The surface covered by the starting binder, on a DUF3726 domain-containing protein from Alphaproteobacteria, spanned parts of several helices and the loops beside them, mixing charged side chains with nonpolar patches. The binder was a helical minibinder of 90 residues.

Target sequence: MTITPPPDDARHGSWSLGETAALATKAARGAGMPWGLADETGFAVSWLHARGIAGLSALCRYLSWRHNDRLTQWPDHATGDRCYCPIALGTAYLDGALPDSLSINNIREPVLILPFIAKRSGARPVQVNLDQLCLHVSENGVLSRYPDTAFLLNQAACTISPAADPPVIPPPMQTQRVASCFQGCVTALQHFAGKTYAPATDESRLAGAGAGLNDND

Starting binder: SIEEELKEIAEELEEVEDEEDLQEIVKETMKELREAFAEERPELGEGFSEEIERKFERLPENASLEILRKVFINVLFEFFLLLLLSEAES

Backbone model:
């Protein structure tokens, strides 16, 4: 299995990993995520982008889904509104509040939990199953036979278990640019981020609602 | 709402019993979306369509229908986000 980085044909100007992390943190905060989890979101999205995985798109979908379903209370790792939060669950997993081997019945945007699993696993890969899709995850990255499919699951069961013959996962390549195909998601995240700095007014809500999908059509 | 529209599409997709039929529905849906973008926002339509095609280029031949539905719904969700942003700016 190999990790396939995204094509280098993105037409946006350079986005550093630091800029990517900052946007993710601010958007998560603006969407109501507690400060500690928002910082972890910045880490997770940056980790994914360093390895060619579209973390900003996954975050945009997750925050927008919560907004559209009017999910205002942020869950901890033991509760979920309909699905477990990948950031809250991943943070608890990384912090040691959960066992090494784990089975969770439903995580929303499960790609977002992978950086936390990776950091806890370190150099030796673990096996992660998202539904029937087998992945191997280490601090260096994610190996999957079907990466685009695995990374686009809206929700999935997740199991973490020891890998019997773990593959070698190479370190990540250089910093990736944000592809132009993600511009709408970046705009949506900027609207969420704006809620953190603006007074609670209809205008600041509208900026988030430009990405927010609860407006009547 | 977009959630309600996605729920309706998801319910319709649950009736699809064959992988080839699902992939055909995805192909037809993508064609309809490209045509809609061509009328309203042609530059966005081309970029979105190319990204959709790239994401589905590598689908596993033996992926379960459940996995294909989850992926397709999530791709549609992303597409609806782009449309709503386009409408808010117009």

Binder helix 4 supplied most of the interface, including salt bridges from Lys70 and Glu78 to target Asp131 and Arg61, respectively. A script chose the binder substitutions, applying each set to the best design so far, called the parent. All structures were predicted, and every outcome came from comparing computed interfaces rather than from measurement.

## Design 1

K55Q, R58Q, I67V and L85F together greatly weakened predicted affinity for the target. In the parent, binder Lys55 had rested against target Leu152, binder Ile67 against target residues 131–133, and binder Leu85 against target Gly184. The variant could not be placed reliably, so no single substitution could be blamed.

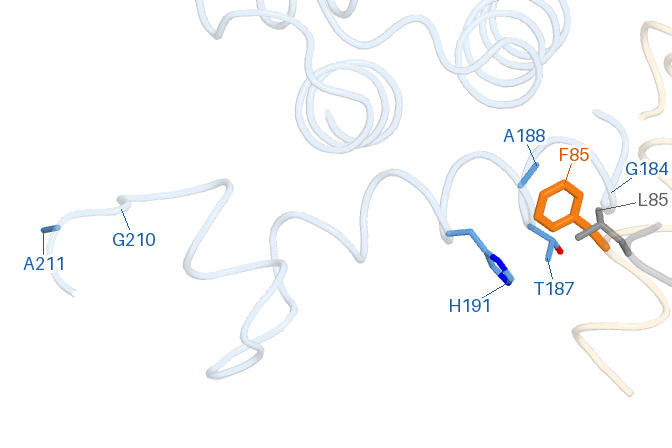
L85F near target Gly184, Thr187, Ala188 and His191, with the old side chain gray, the new one orange and target residues blue. These views use one predicted model apiece and draw its polar contacts as dashes; the text follows the consensus of the predictions, so the two can differ.

## Design 2

I2G, K55L, K70A and L85V made a much looser predicted binder than the parent. Binder Lys70 had paired with target Asp131 and hydrogen-bonded to the backbone of target Gln155. Alanine can do neither, which may be partly why no dependable binding position emerged.

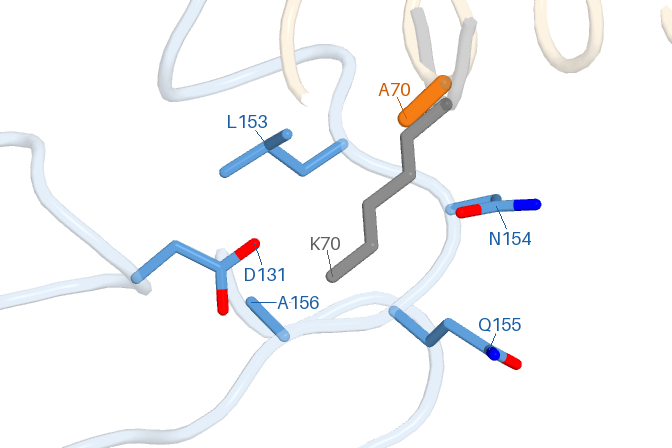
K70A laid onto the parent's pose, beside target Asp131, Asn154 and Gln155.

## Design 3

For the variant carrying E51P, K70A, L81K and L85H, computed affinity fell far below the parent's. Its placement was uncertain. Besides again removing the partner of target Asp131, it put a potentially disruptive proline in binder helix 3 and replaced two interface leucines with polar residues.

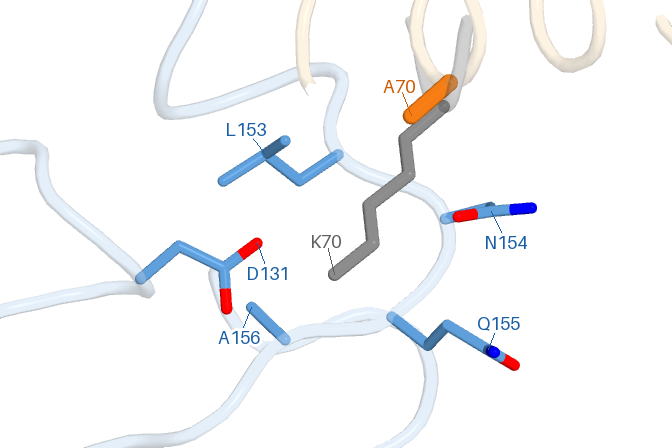
K70A overlaid on the parent's pose, with target Asp131 and Leu153 through Ala156.

## Design 4

Versus the parent, E3K with E78K was predicted to bind far worse. No trustworthy complex resulted. Reversing the charge of binder Glu78 probably turned its attraction to target Arg61 into repulsion, outweighing any benefit of removing binder Glu3 from beside the similarly charged target Asp69.

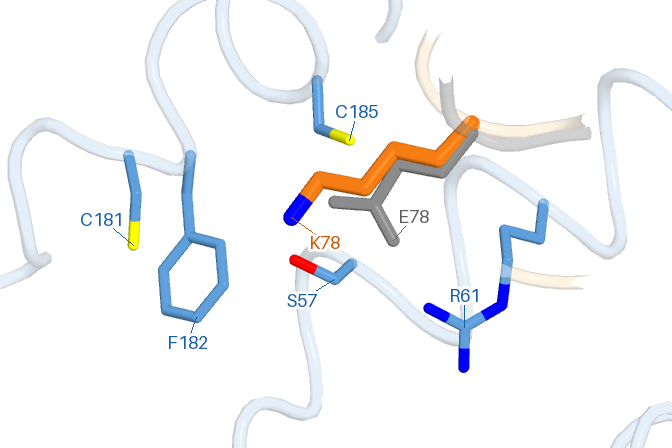
E78K laid onto the parent's pose, near target Ser57, Arg61 and Cys185.

## Design 5

After P60V and E78Y, modelled binding deteriorated sharply. Binder Pro60 had lain against target Tyr146 and Thr149, but the variant's contacts could not be assigned with confidence. Neutral tyrosine cannot keep the salt bridge to target Arg61, a plausible cause, though the altered loop may also have mattered.

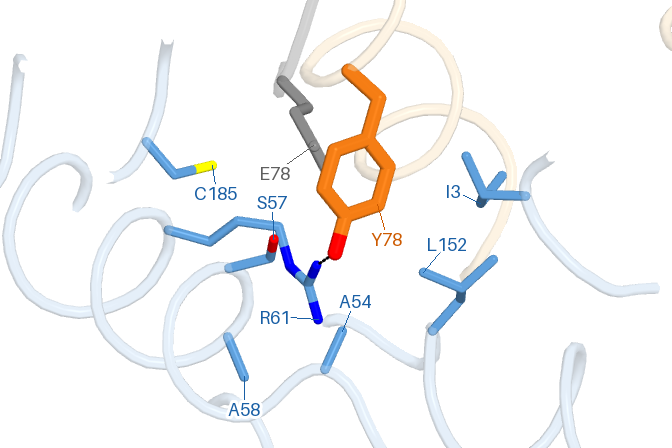
E78Y with target Ser57, Arg61, Leu152 and Cys185.

## Design 6

The binder received I2T, E3M, P60K and F77E, and the predicted outcome was a steep decline. Binder Phe77 had packed against target Arg61, Ser64 and Trp65. Glutamate kept only Trp65 of these and paired with target Arg108, while the binder shifted and its residue 60 lost contact. The new salt bridge apparently could not repay the lost packing.

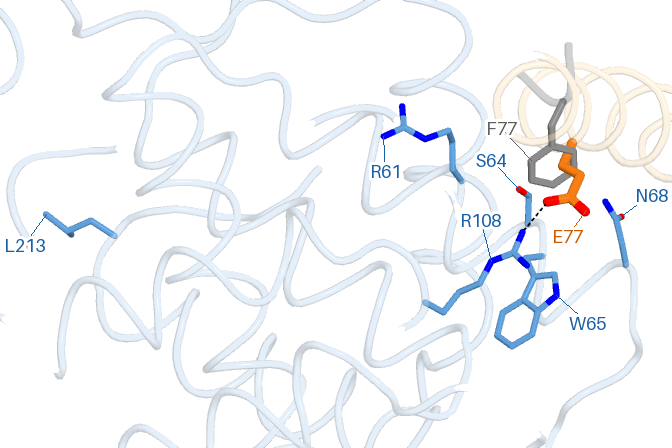
F77E among target Arg61, Ser64, Trp65 and Arg108.

## Design 7

I2L, E51D, R54E and K55T weakened predicted affinity. Binder residue 51 moved from target Cys181 to Phe182, and binder Thr55 no longer reached target Leu152. The shifted binder also lost its Ile67 contact with target Asp131, so thinner packing was a reasonable explanation.

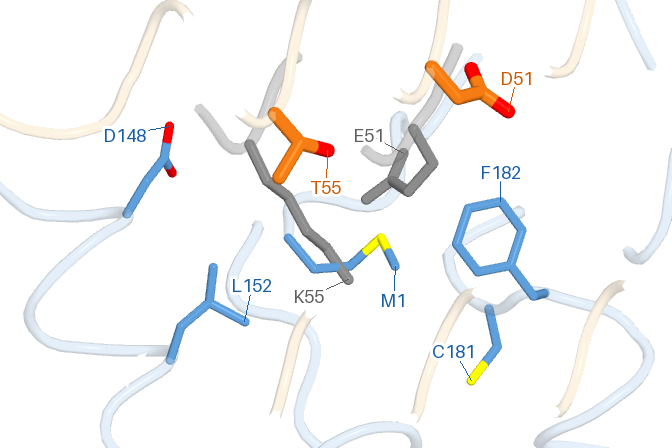
E51D and K55T with target Asp148, Leu152, Cys181 and Phe182.

## Design 8

E46F and I52M made a tighter predicted binder, which became the parent. Neither position held a steady target contact before or after, so direct contacts did not explain the gain. The binder settled differently, bringing its Leu6, Lys7 and Ala10 onto target Trp74 and separating its Glu3 from target Asp69. The substitutions may have acted through packing within the binder.

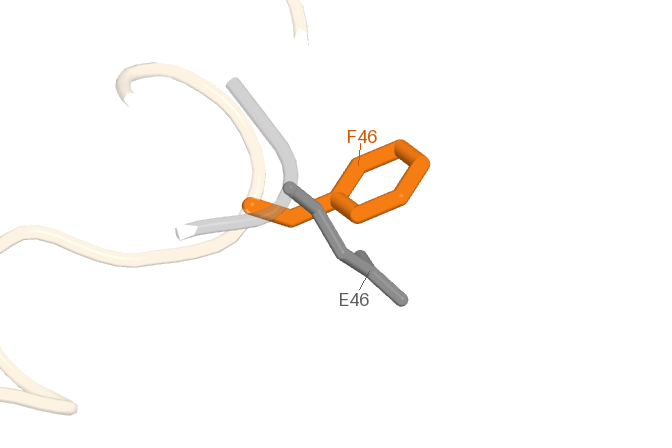
E46F, with no target residue close enough to be drawn.

## Design 9

With F77L and L81W, computed affinity decreased greatly relative to the new parent. Binder Phe77 had touched target Arg61, Ser64, Trp65, Leu71 and Trp74, whereas leucine reached only Trp65. Binder Trp81 gained a hydrogen bond to target Ser64 but gave up target Cys60 and Arg61, and binder Leu6 and Lys7 left target Trp74. Both the missing ring at 77 and the added bulk at 81 could have contributed.

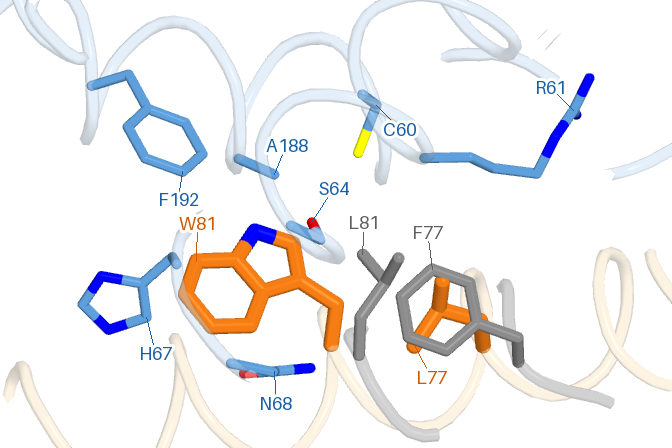
L81W and F77L near target Cys60, Arg61, Ser64, Asn68 and Phe192.

## Design 10

Against the parent, A10E, N74G, F80M and L81I were predicted to bind much worse. The complex was too uncertain to read. Binder Asn74 had hydrogen-bonded to target Glu109 and the backbone of target Leu152; glycine lacks that side chain and tends to destabilize helices. Binder Ala10 and Phe80 had both touched target Trp74, so the damage may have been shared.

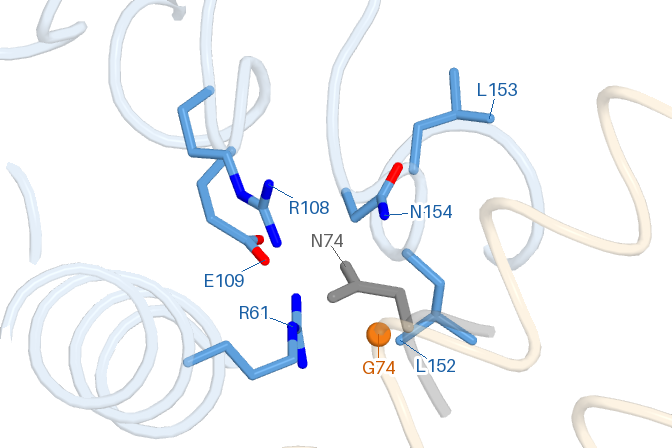
N74G with target Arg61, Glu109, Leu152 and Asn154.

## Design 11

Following K7R and L84Y, modelled binding deteriorated. Binder Lys7 had leaned on target Trp74 and binder Leu84 on target Arg70, and neither replacement found a lasting partner. As the binder moved, its Leu6 and Ala10 also left target Trp74, suggesting that this patch mattered.

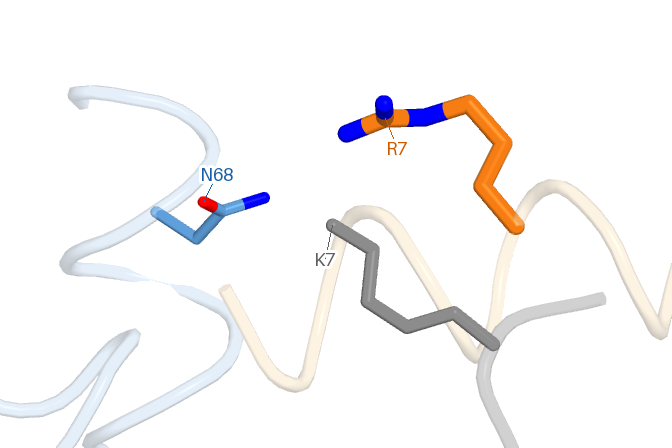
K7R near target Asn68, with the parent laid onto the new pose.

## Design 12

The substitutions were R58H, L76F, F77Y and L85K, and the result was a decline in predicted binding. Binder His58 lost arginine's salt bridge to target Asp148, while binder residue 85 moved from target Ala188 and His191 to Gln183. Binder Tyr77 hydrogen-bonded to target Ser64, but it, Phe76 and helix 1 all parted from target Trp74, probably a poor exchange.

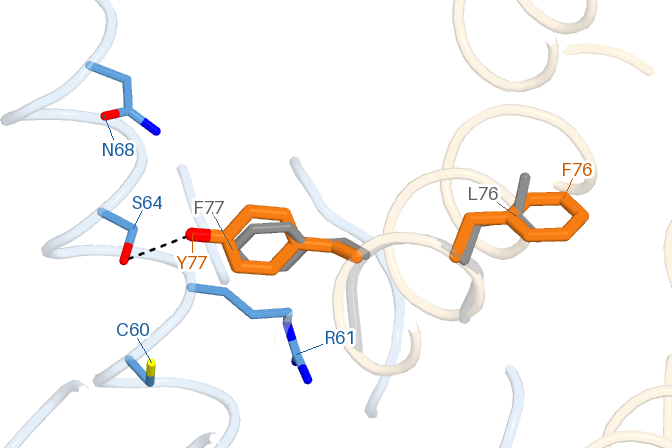
F77Y and L76F near target Cys60, Arg61 and Ser64, with the parent laid onto the new pose.

## Design 13

E51D, K55V, F80Y and L82M improved predicted affinity and were carried forward. Binder Val55 removed a positive charge near target Arg61 and packed against target Asp148 and Leu152. Binder Asp51 and Met52 also reached target Leu152, while binder Tyr80 and Met82 kept their predecessors' partners. A better seat for helix 3 seemed the likeliest reason, though no substitution was tested alone.

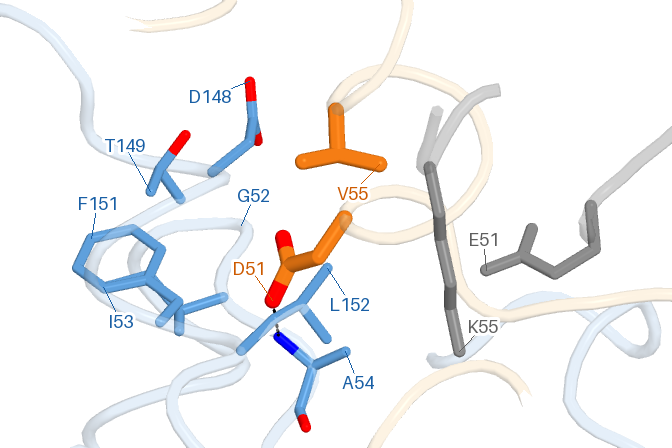
K55V and E51D beside target Asp148, Thr149 and Leu152.

## Design 14

E19L, R41M, K70R and L81I gave a tighter predicted binder, which replaced the parent. Binder Arg70 kept the salt bridge to target Asp131, and a backbone-to-backbone hydrogen bond with target Asn154 replaced the bond to Gln155. Binder residue 81 moved from target Cys60, Arg61 and Ser64 to Gly184 and Ala188. Binder positions 19 and 41 stayed off the interface, but the whole binder shifted, drawing its Asp51 and Met52 off target Leu152, so credit could not be assigned.

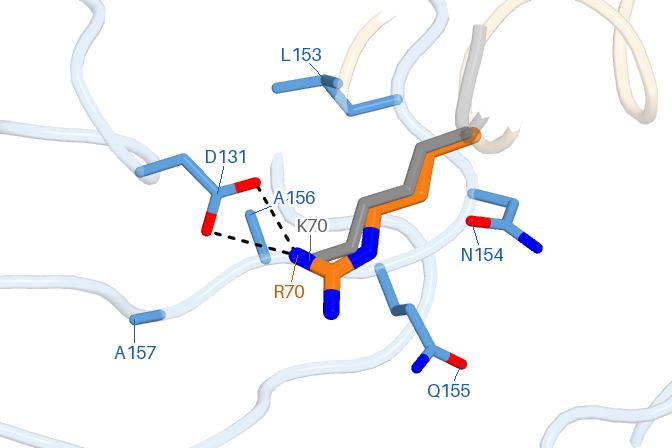
K70R with target Asp131, Asn154 and Gln155.

## Design 15

In the variant with V55M, N74A, F77E and L84N, computed affinity dropped far below the parent's. No credible binding arrangement was found. Alanine could not make the side-chain hydrogen bonds of binder Asn74, and glutamate put a charge where binder Phe77 had met target Cys60, Arg61, Ser64 and Trp74. Either loss could have undermined the interface.

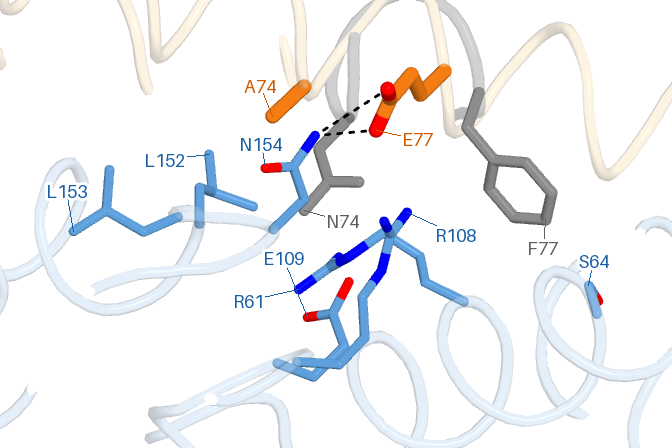
N74A and F77E near target Arg61, Ser64, Glu109 and Leu152.

## What the target wants from a binder

Design 14 was the best overall, with a confidently modelled interface and far better predicted binding than the start. It carried E19L, R41M, E46F, E51D, I52M, K55V, K70R, F80Y, L81I and L82M.

Final binder: SIEEELKEIAEELEEVEDLEDLQEIVKETMKELREAFAEEMPELGFGFSEDMERVFERLPENASLEILRRVFINVLFEFYIMLLLSEAES

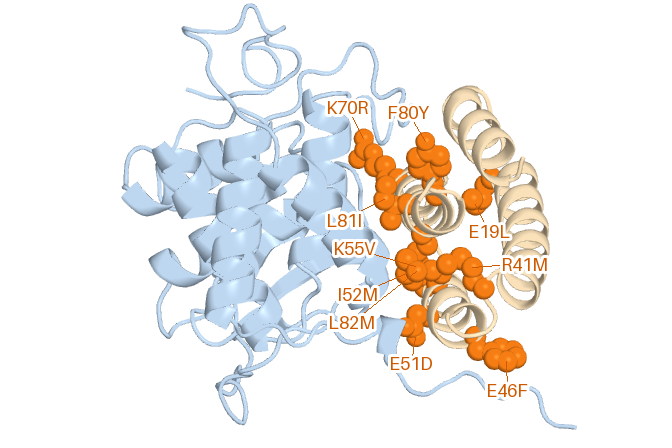
The final complex, with the target pale blue, the binder pale orange and side chains that differ from the start as orange spheres.

Because substitutions always came in groups, the preferences at individual positions remained inferences. Along binder helix 4, the predictions favored a long positive side chain at 70 for target Asp131, asparagine at 74 for target Glu109 and the Leu152 backbone, phenylalanine at 77 against target Arg61 and Trp74, and glutamate at 78 for target Arg61. Aliphatic binder residues Ile81 and Leu85 covered the area around target Gly184.

On one flank, the predictions favored enclosing target Trp74 with binder Leu6, Lys7, Ala10, Ile73, Leu76 and an aromatic ring at 80. On the other, they favored binder Val55 against target Leu152, binder Arg58 paired with target Asp148, and binder Pro60 against target Tyr146 and Thr149.

The predictions disfavored designs that truncated binder residue 70 or 74, removed the negative charge at 78, replaced Phe77 or Leu85, or pulled helix 1 off target Trp74. A new hydrogen bond or salt bridge did not rescue designs that surrendered broad packing. E51D and L81I each appeared in both a losing and a winning design, so a poor result for a group did not rule out every substitution in it.